The binding site on the ORF6C domain-containing protein from an unclassified Clostridium poses a problem of mixed chemistry. Aromatic and aliphatic side chains lie among lysines, arginines and aspartates on a mostly helical surface, so a binder has to cover greasy patches while accommodating the charges beside them. All structures here are computed, and the effect of each edit is inferred from those predictions rather than measured.

Target sequence: MSLIREAVEEIYSHIKRKTFKIFGEIRTAAYVKFCRDVQFDIDSQIKREYGVSSFWEFETEDLADVHDFIDCYTLTRYLDEKIRKEK

The starting design is a 94-residue minibinder that meets the target with three helices: MNEENISSEEAERLIIMLKGHGGEHKEFVRFVLKSLEEDIPEIEKEIKKLIEELKEAKEEEDEEEAEELIEEIKELIKLLIILEIQYPLVKALL

Structure prediction before any mutation:
Amino acid sequence: MSLIREAVEEIYSHIKRKTFKIFGEIRTAAYVKFCRDVQFDIDSQIKREYGVSSFWEFETEDLADVHDFIDCYTLTRYLDEKIRKEK
Amino acid sequence: MNEENISSEEAERLIIMLKGHGGEHKEFVRFVLKSLEEDIPEIEKEIKKLIEELKEAKEEEDEEEAEELIEEIKELIKLLIILEIQYPLVKALL
């Protein structure tokens, strides 16, 4: 197992934890319907921000910045509206 | 054919998203599959818990509580169906 594989898995684990924090509860229509949209948006924004097509392209020195980016992620207006109406 | 299937529509939306943007980037698809494997049991556990509460409400003849629990169970089953339809479709992308 390479260190980069573990790092990529940690990025995705952080994305999942951030998604839970945004929704608060998984046993809701809002989470079930829109959690994947939020996860995909975070994944896409990371790739756009750092100019990569895969998290495997990250170097060790990039990882702290990526985790900070995830912590600072906020919903788009579109997703925020959809999630609020579903609740 | 005039009946809508919200569960099927949600699954189709996910697959379109994954094929359009993540089809060659299997790392995100694998993440989604793992997330489904974690979420499905959580909803199943809540349903089982509510079924036990429903049995108790029926034994106590609390009709109002029983009706509320039935509606909650129905809603959670709809959510579980969405995830269970998604799972094999996402797995097939790998």
């Amino acid at each position: 197992m390479s260190l980069i594989r573990e790092a990529v898995e940690e990025i995705y684990s952080h994305i999942k934890r951030k998604t839970f924090k945004i929704f608060g509860e998984i046993r809701t229509a809002a989470y079930v319907k829109f959690c994947r949209d939020v996860q995909f948006d975070i994944d896409s924004q990371i790739k756009r921000e750092y100019g990569v097509s895969s998290f495997w392209e990250f170097e060790t020195e990039d990882l702290a910045d990526v985790h900070d980016f995830i912590d600072c992620y906020t919903l788009t207006r579109y997703l925020d509206e959809k999630i609020r109406k579903e609740k | 054919m005039n009946e809508e299937n919200i569960s099927s529509e949600e699954a189709e939306r996910l697959i379109i998203m994954l094929k359009g943007h993540g089809g060659e980037h299997k790392e995100f698809v694998r993440f989604v599959l793992k997330s489904l494997e974690e979420d499905i049991p959580e909803i199943e556990k809540e349903i089982k818990k509510l079924i036990e509460e429903l049995k108790e409400a029926k034994e106590e003849e609390d009709e109002e509580e029983a009706e509320e629990l039935i509606e909650e169970i129905k809603e959670l089953i709809k959510l579980l169906i969405i995830l269970e339809i998604q799972y094999p479709l996402v797995k097939a992308l790998l």

Each round edits the current lead, meaning the best binder so far, beginning with this starting design.

## Round 1: H25Y and L36V

Relative to the current lead, H25Y with L36V seems to disfavor complex formation in the prediction. Binder loop residue H25 grazes target S53, whereas tyrosine finds no stable partner. On helix 2, L36 rests against target R36, which the shorter valine hardly reaches. Either loss could be responsible, and neither edit is kept.

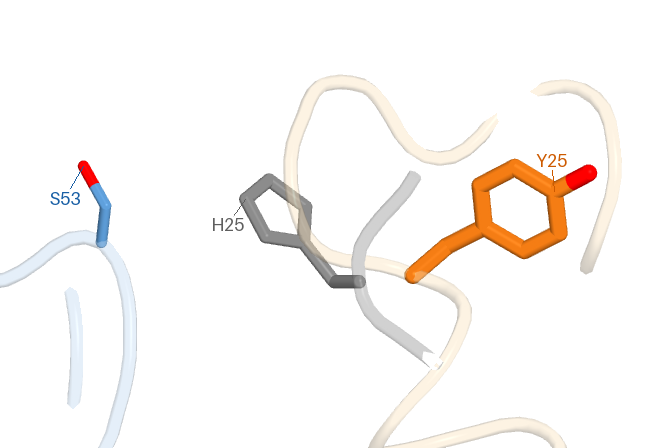
H25Y near target S53, with the old side chain in gray, the new one in orange and the target in blue. These views use one predicted model apiece and draw its polar contacts as dashes; the text counts only contacts that most of the models share.

## Round 2: E27W and F31Y

E27W with F31Y appears to impair predicted binding. On binder helix 2, E27 hydrogen-bonds to target Y12, S54 and the F55 backbone and pairs with K47; tryptophan trades all this for contact with target W56. Binder F31 nestles among target Y12, I15, K16 and Q39, but tyrosine retains only Y12, perhaps because its hydroxyl fits poorly there. Both edits are dropped.

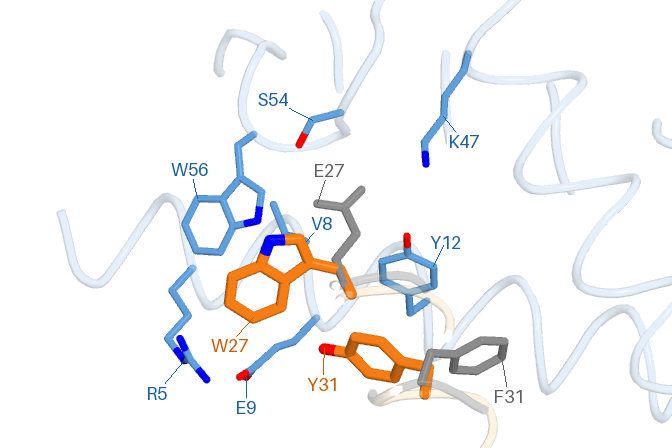
E27W and F31Y, with target residues including Y12, K47, S54 and W56.

## Round 3: M17H and F28E

With M17H and F28E on the binder, predicted affinity decreases relative to the current lead. Helix 2 residue F28 covers target Q39, F40 and D43. Glutamate gives up that packing and brings a negative charge close to D43, a likely repulsion. On helix 1, H17 keeps methionine's contact with target F40 but loses R36. The lead stands.

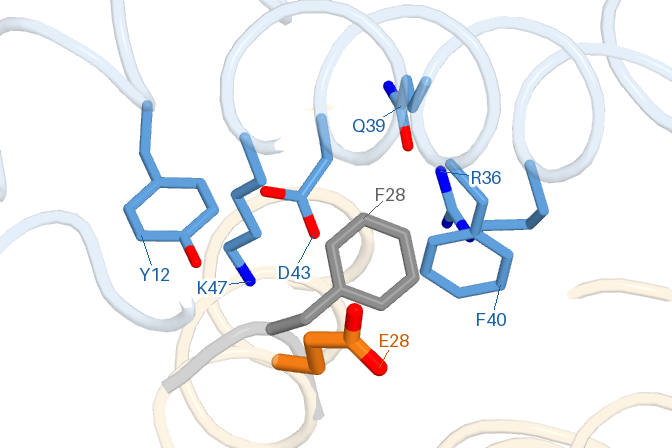
F28E beside target Q39, F40 and D43.

## Round 4: M17A and E38R

M17A with E38R is expected to weaken binding. Alanine still touches target F40 but no longer reaches R36. On helix 2, arginine replaces E38's salt bridge to target K16 with a like charge, and binder S35 and D39 also lose their contacts with that lysine. Charge reversal is a plausible cause, though it is not tested alone. Neither edit carries forward.

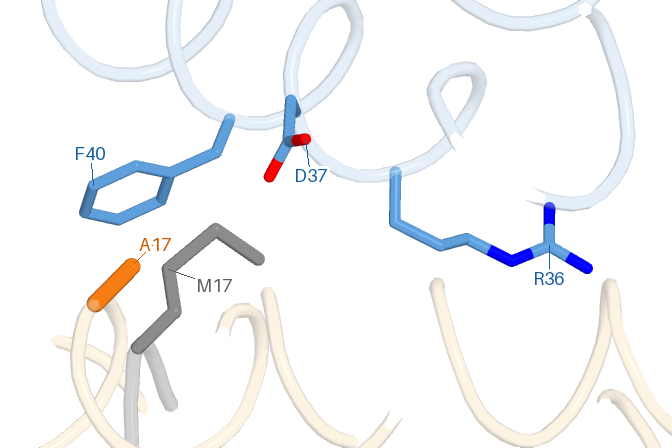
M17A beside target R36, D37 and F40.

## Round 5: H21I and H25D

Relative to the current lead, H21I with H25D seems to leave modelled complex formation unaffected. Isoleucine on helix 1 lies against target F40 as histidine does. D25 gains a salt bridge to target K47, while binder E27 loses its hydrogen bond to target S54. These shifts may offset each other, and the lead is unchanged.

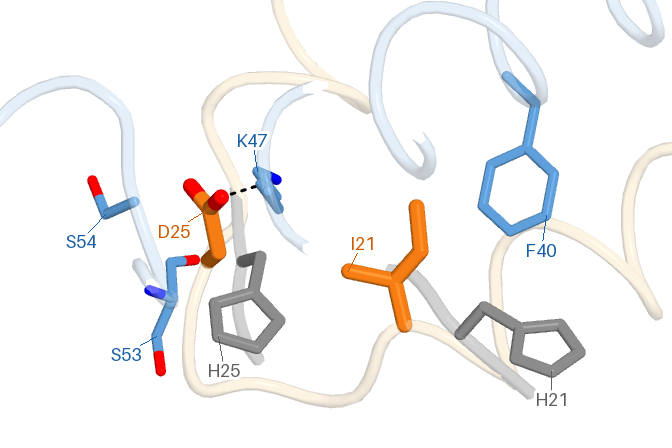
H21I and H25D with target F40, K47, S53 and S54.

## Round 6: E27V and L36T

E27V with L36T appears to impair computed binding. Valine stays against target Y12, but its side chain cannot supply glutamate's hydrogen bonds or salt bridge. T36 exchanges packing against target R36 for a hydrogen bond to it. That bond and new contacts elsewhere apparently fail to cover the losses, and the pair is dropped.

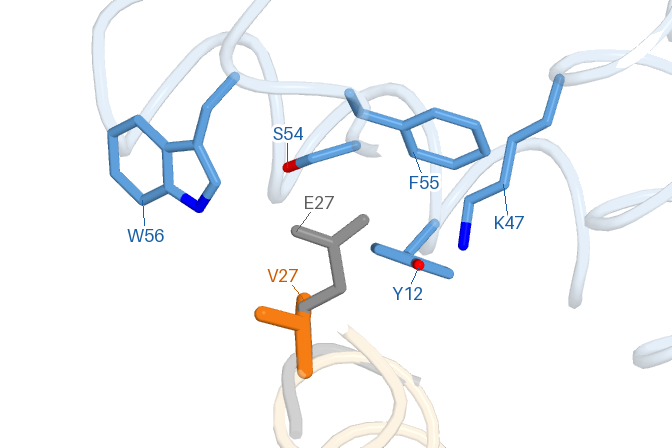
E27V among target Y12, K47, S54, F55 and W56.

## Round 7: E24D and Q86M

With E24D and Q86M on the binder, predicted affinity increases. On helix 3, Q86 has no lasting partner, whereas methionine reaches target R36, plausibly lying along the arginine's hydrocarbon stem. Binder M17 and L36 give up their contacts with that arginine, and binder E42 gains a salt bridge to target R27. Loop position 24 makes no stable contact before or after, which points toward Q86M without isolating it. Both edits enter the current lead.

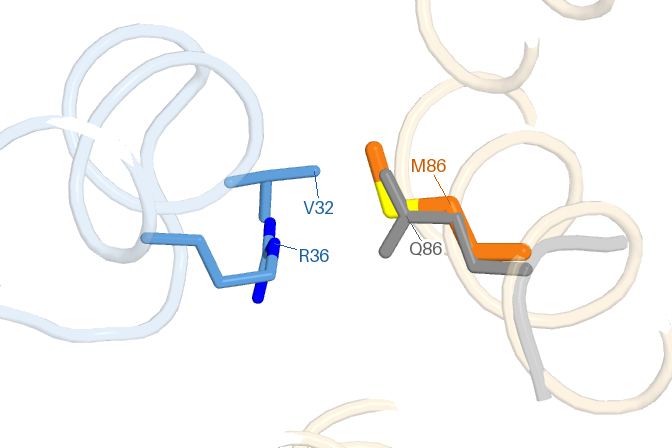
Q86M beside target V32 and R36.

## Round 8: I6V and M17Y

I6V with M17Y is expected to leave binding as is. On helix 1, valine picks up a contact with target K33, while tyrosine keeps target F40 but loses methionine's contact with D37. The surface around F40 seems able to accept a ring here, but neither edit is adopted.

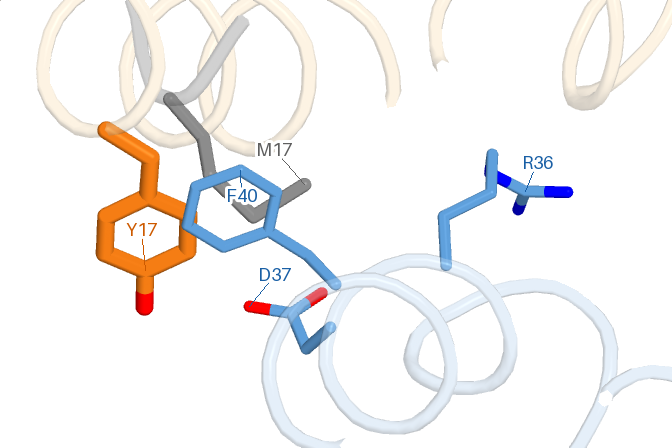
M17Y next to target R36, D37 and F40.

## Round 9: D39F and E46D

Relative to the current lead, D39F with E46D seems to strongly disfavor predicted complex formation. In the lead's helix 2, D39 pairs with target K16 and hydrogen-bonds to target Y31, while E46 pairs with target R27. Phenylalanine cannot make those polar bonds, and aspartate has less reach than glutamate. The variant cannot be placed reliably on the target, so these explanations are tentative. It is discarded.

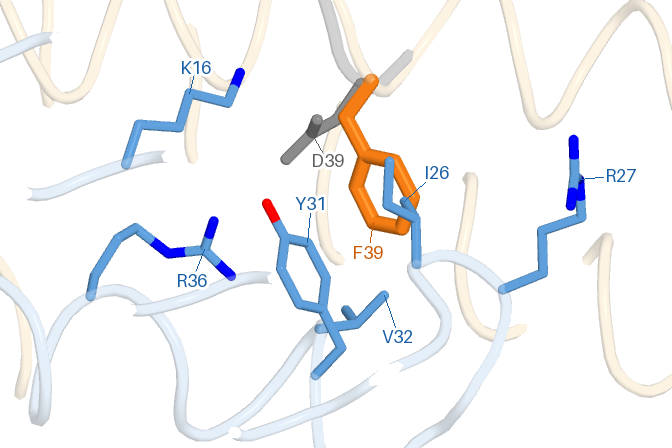
D39F laid onto the earlier design's pose, near target K16, I26, Y31 and R36.

## Round 10: F28M and M86I

F28M with M86I appears to impair modelled binding severely. M28 touches the same target residues as phenylalanine: Q39, F40 and D43. The shorter, branched I86 loses target R36, and binder E27 and E42 lose their bonds to target W56 and R27, respectively. Lost reach at position 86 is a reasonable suspect, though removing the ring may also matter. The lead stands.

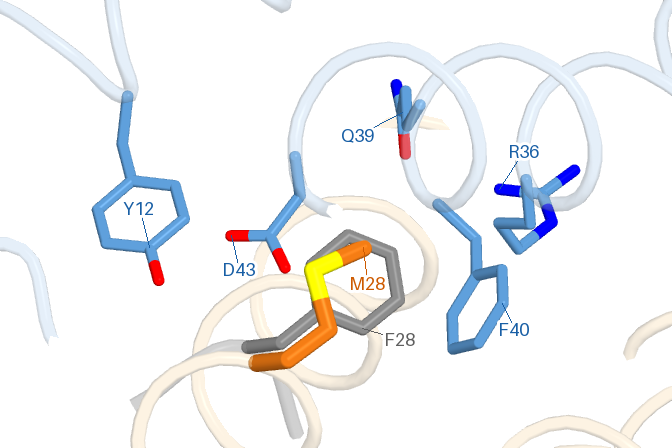
F28M facing target Q39, F40 and D43.

## Round 11: E27K and F31P

With E27K and F31P on the binder, predicted affinity falls sharply. Lysine reverses the charge of a residue that hydrogen-bonds to target S54 and W56 in the current lead. Proline removes the ring lodged among target Y12, I15, K16 and Q39, and may distort helix 2. No trustworthy bound arrangement emerges to distinguish these effects, and both edits are dropped.

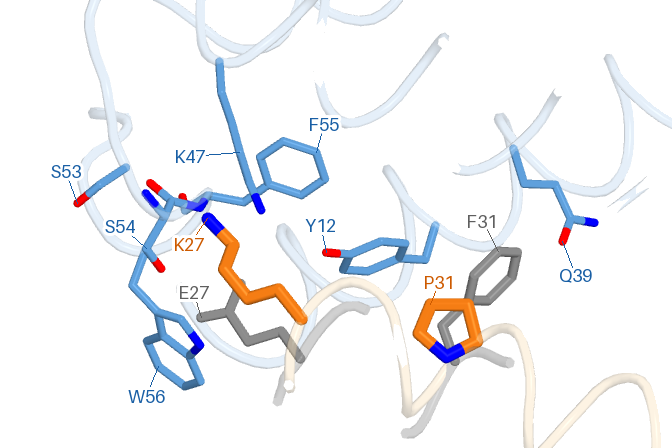
E27K and F31P laid onto the earlier design's pose, near target Y12, Q39, S54 and W56.

## Round 12: E10A and F28L

E10A with F28L is expected to leave binding about the same. Alanine on helix 1 preserves the contact with target K33. Leucine holds target F40 and D43 but lets go of Q39, suggesting that position 28 can manage without an aromatic ring, at least in this pairing. The lead is unchanged.

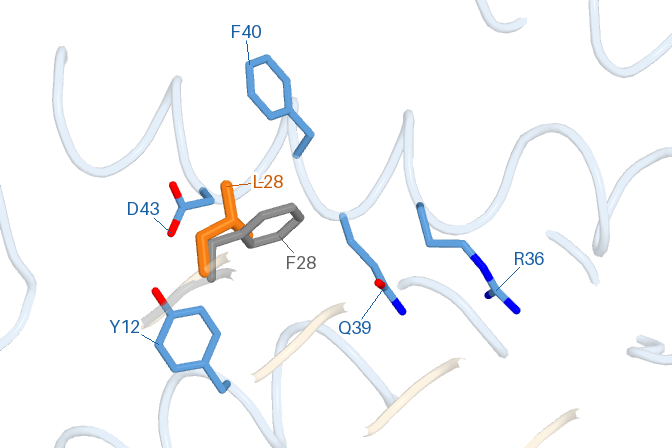
F28L alongside target Q39, F40 and D43.

## Round 13: H21L and S35F

Relative to the current lead, H21L with S35F seems to greatly disfavor computed complex formation. L21 still meets target F40. On helix 2, S35's hydrogen bond to target K16 gives way to a bulky ring against K16 and Q39. Binder F31 loses target I15, and binder M17 loses target D37 and F40, suggesting that the ring pushes the interface out of register. Neither edit is kept.

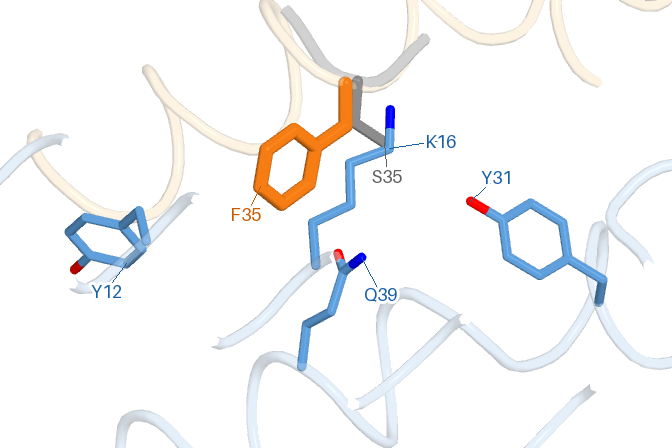
S35F among target Y12, K16, Y31 and Q39.

## Round 14: E10L and L76N

E10L with L76N appears to improve predicted binding. The direct contacts do not explain why: position 10 still leans on target K33, and position 76 on helix 3 still only brushes target R27. Elsewhere, binder L18 gains target F40, the S35 backbone bonds to target K16, and L79 gains target R27, while other contacts lapse. The interface may be settling differently. Both edits join the current lead.

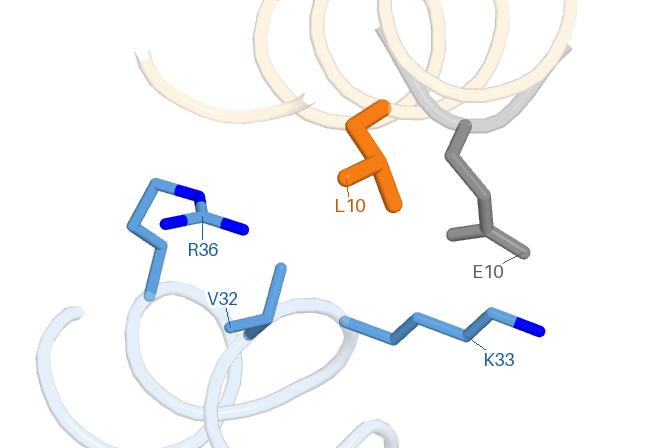
E10L beside target V32, K33 and R36.

## Round 15: F31W and E38I

With F31W and E38I on the binder, computed affinity decreases. Tryptophan adds a hydrogen bond to the backbone of target Y12 but loses I15, as tyrosine does in round 2. Isoleucine touches target K16 without replacing glutamate's salt bridge. A poorer ring fit and the lost charge pair could both contribute, and the lead stands.

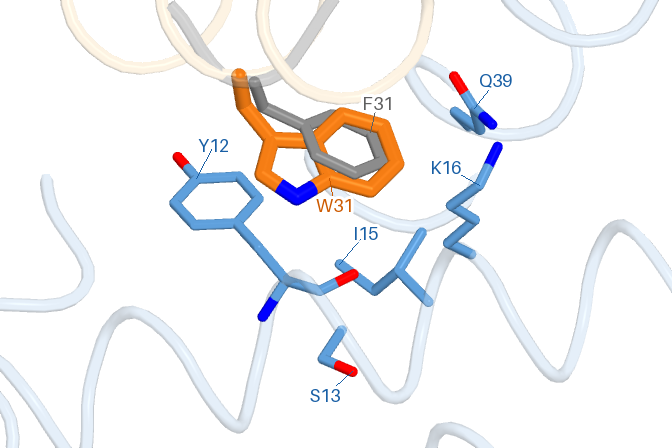
F31W among target Y12, I15, K16 and Q39.

## Round 16: E38I and L83P

E38I with L83P is expected to weaken binding greatly. I38 again forfeits the salt bridge to target K16. P83 still meets target V32, but proline may bend helix 3, and helix 1 loses contacts with target K33 and F40. The drop exceeds that of round 15, which shares E38I, suggesting an added cost from proline. Both edits are discarded.

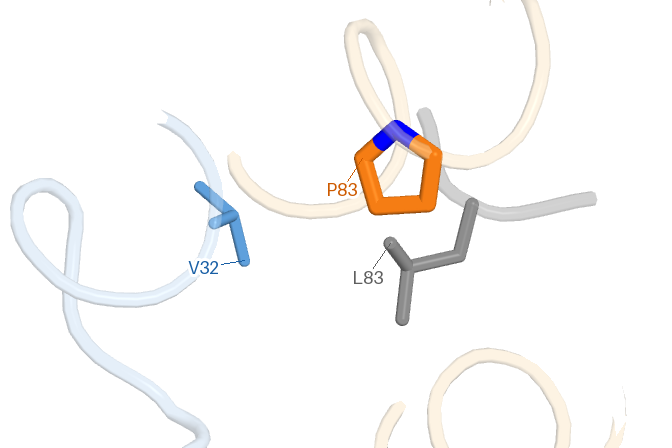
L83P beside target V32.

## Round 17: H21N and E46Y

Relative to the current lead, H21N with E46Y seems to leave predicted complex formation unaffected. Asparagine maintains contact with target F40. Tyrosine lies against target R27 without glutamate's salt bridge, so that charge pair looks dispensable when packing remains. The lead is unchanged.

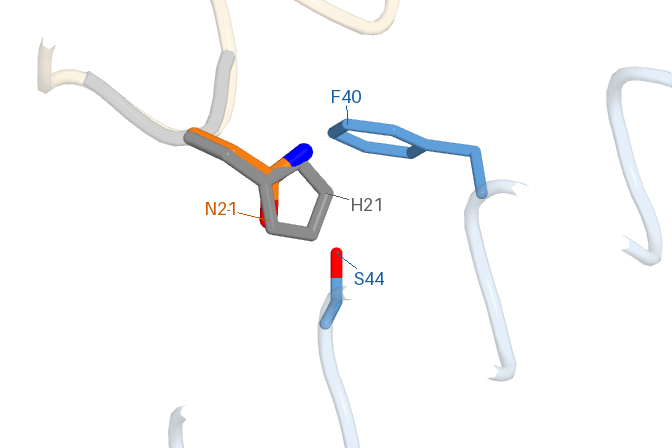
H21N near target F40 and S44.

## Round 18: L10P and E42M

L10P with E42M appears to have no real effect on modelled binding. P10 retains target K33, and M42 on helix 2 retains target I26. Proline may be tolerated because it sits early in helix 1, and the result argues against a specific need for leucine there. Neither edit is adopted.

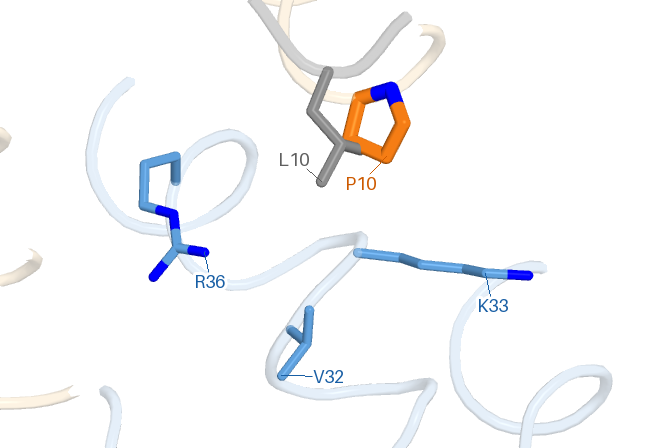
L10P next to target V32, K33 and R36.

## Round 19: N76Y and M86R

With N76Y and M86R on the binder, predicted affinity drops steeply. Y76 remains at the fringe of target R27. R86 hydrogen-bonds to the backbone of target V32 but puts a positive charge beside target R36, where methionine offers nonpolar contact. Binder S35 also loses its hydrogen bonds to target K16. Lost packing and repulsion at position 86 are likely contributors, and the pair is dropped.

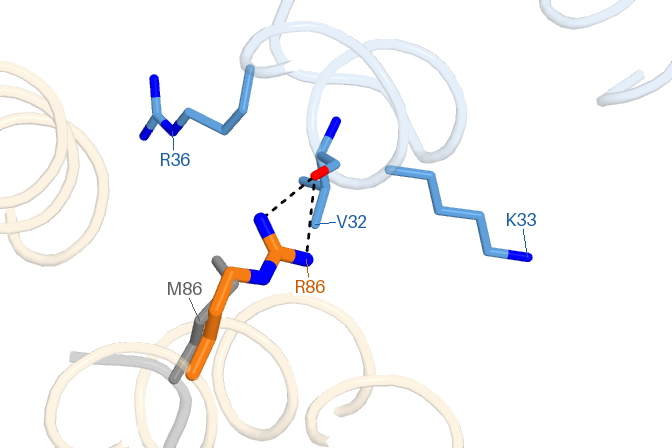
M86R beside target V32, K33 and R36.

## The resulting design

The best design overall is the lead from round 14. It carries E10L, E24D, L76N and Q86M, has a confidently modelled interface, and is predicted to bind better than the start.

Final sequence: MNEENISSELAERLIIMLKGHGGDHKEFVRFVLKSLEEDIPEIEKEIKKLIEELKEAKEEEDEEEAEELIEEIKENIKLLIILEIMYPLVKALL

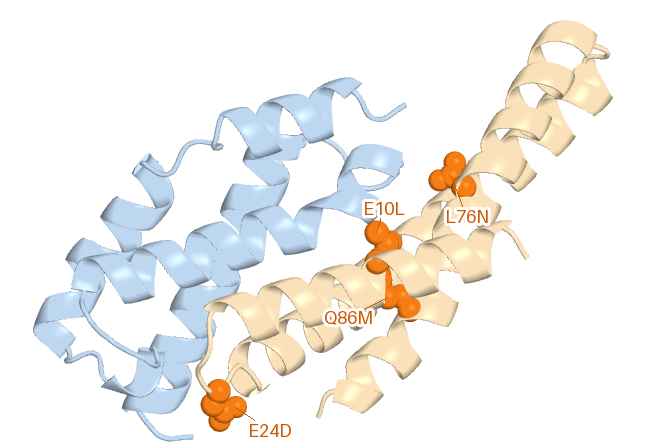
The final complex, with the target in pale blue, the binder in pale orange and the side chains changed from the start as orange spheres.

## What this target wants

The predictions favor a binder whose helix 2 combines close packing with well-placed acids. That means phenylalanine at 31 against target Y12 and I15, a hydrophobic residue such as phenylalanine or leucine at 28 against target F40, and glutamate at 27 toward target S54 and W56. Around target K16, they favor a small polar serine at 35 and acids at 38 and 39. On helix 3, aliphatic residues at 79, 82 and 83 cover target V32, and a long, uncharged methionine at 86 suits target R36. Helix 1 adds cover for target F40 and pairs binder R13 with target D37.

Binder positions 10, 21, 42 and 46 look more permissive. The predictions disfavor positive charge near target K16 or R36, an acid at binder position 28, bulk at 35, nonpolar replacements for the acids at 27, 38 and 39, and proline within helices 2 and 3. Because every round pairs its edits, each of these single-position preferences remains an inference.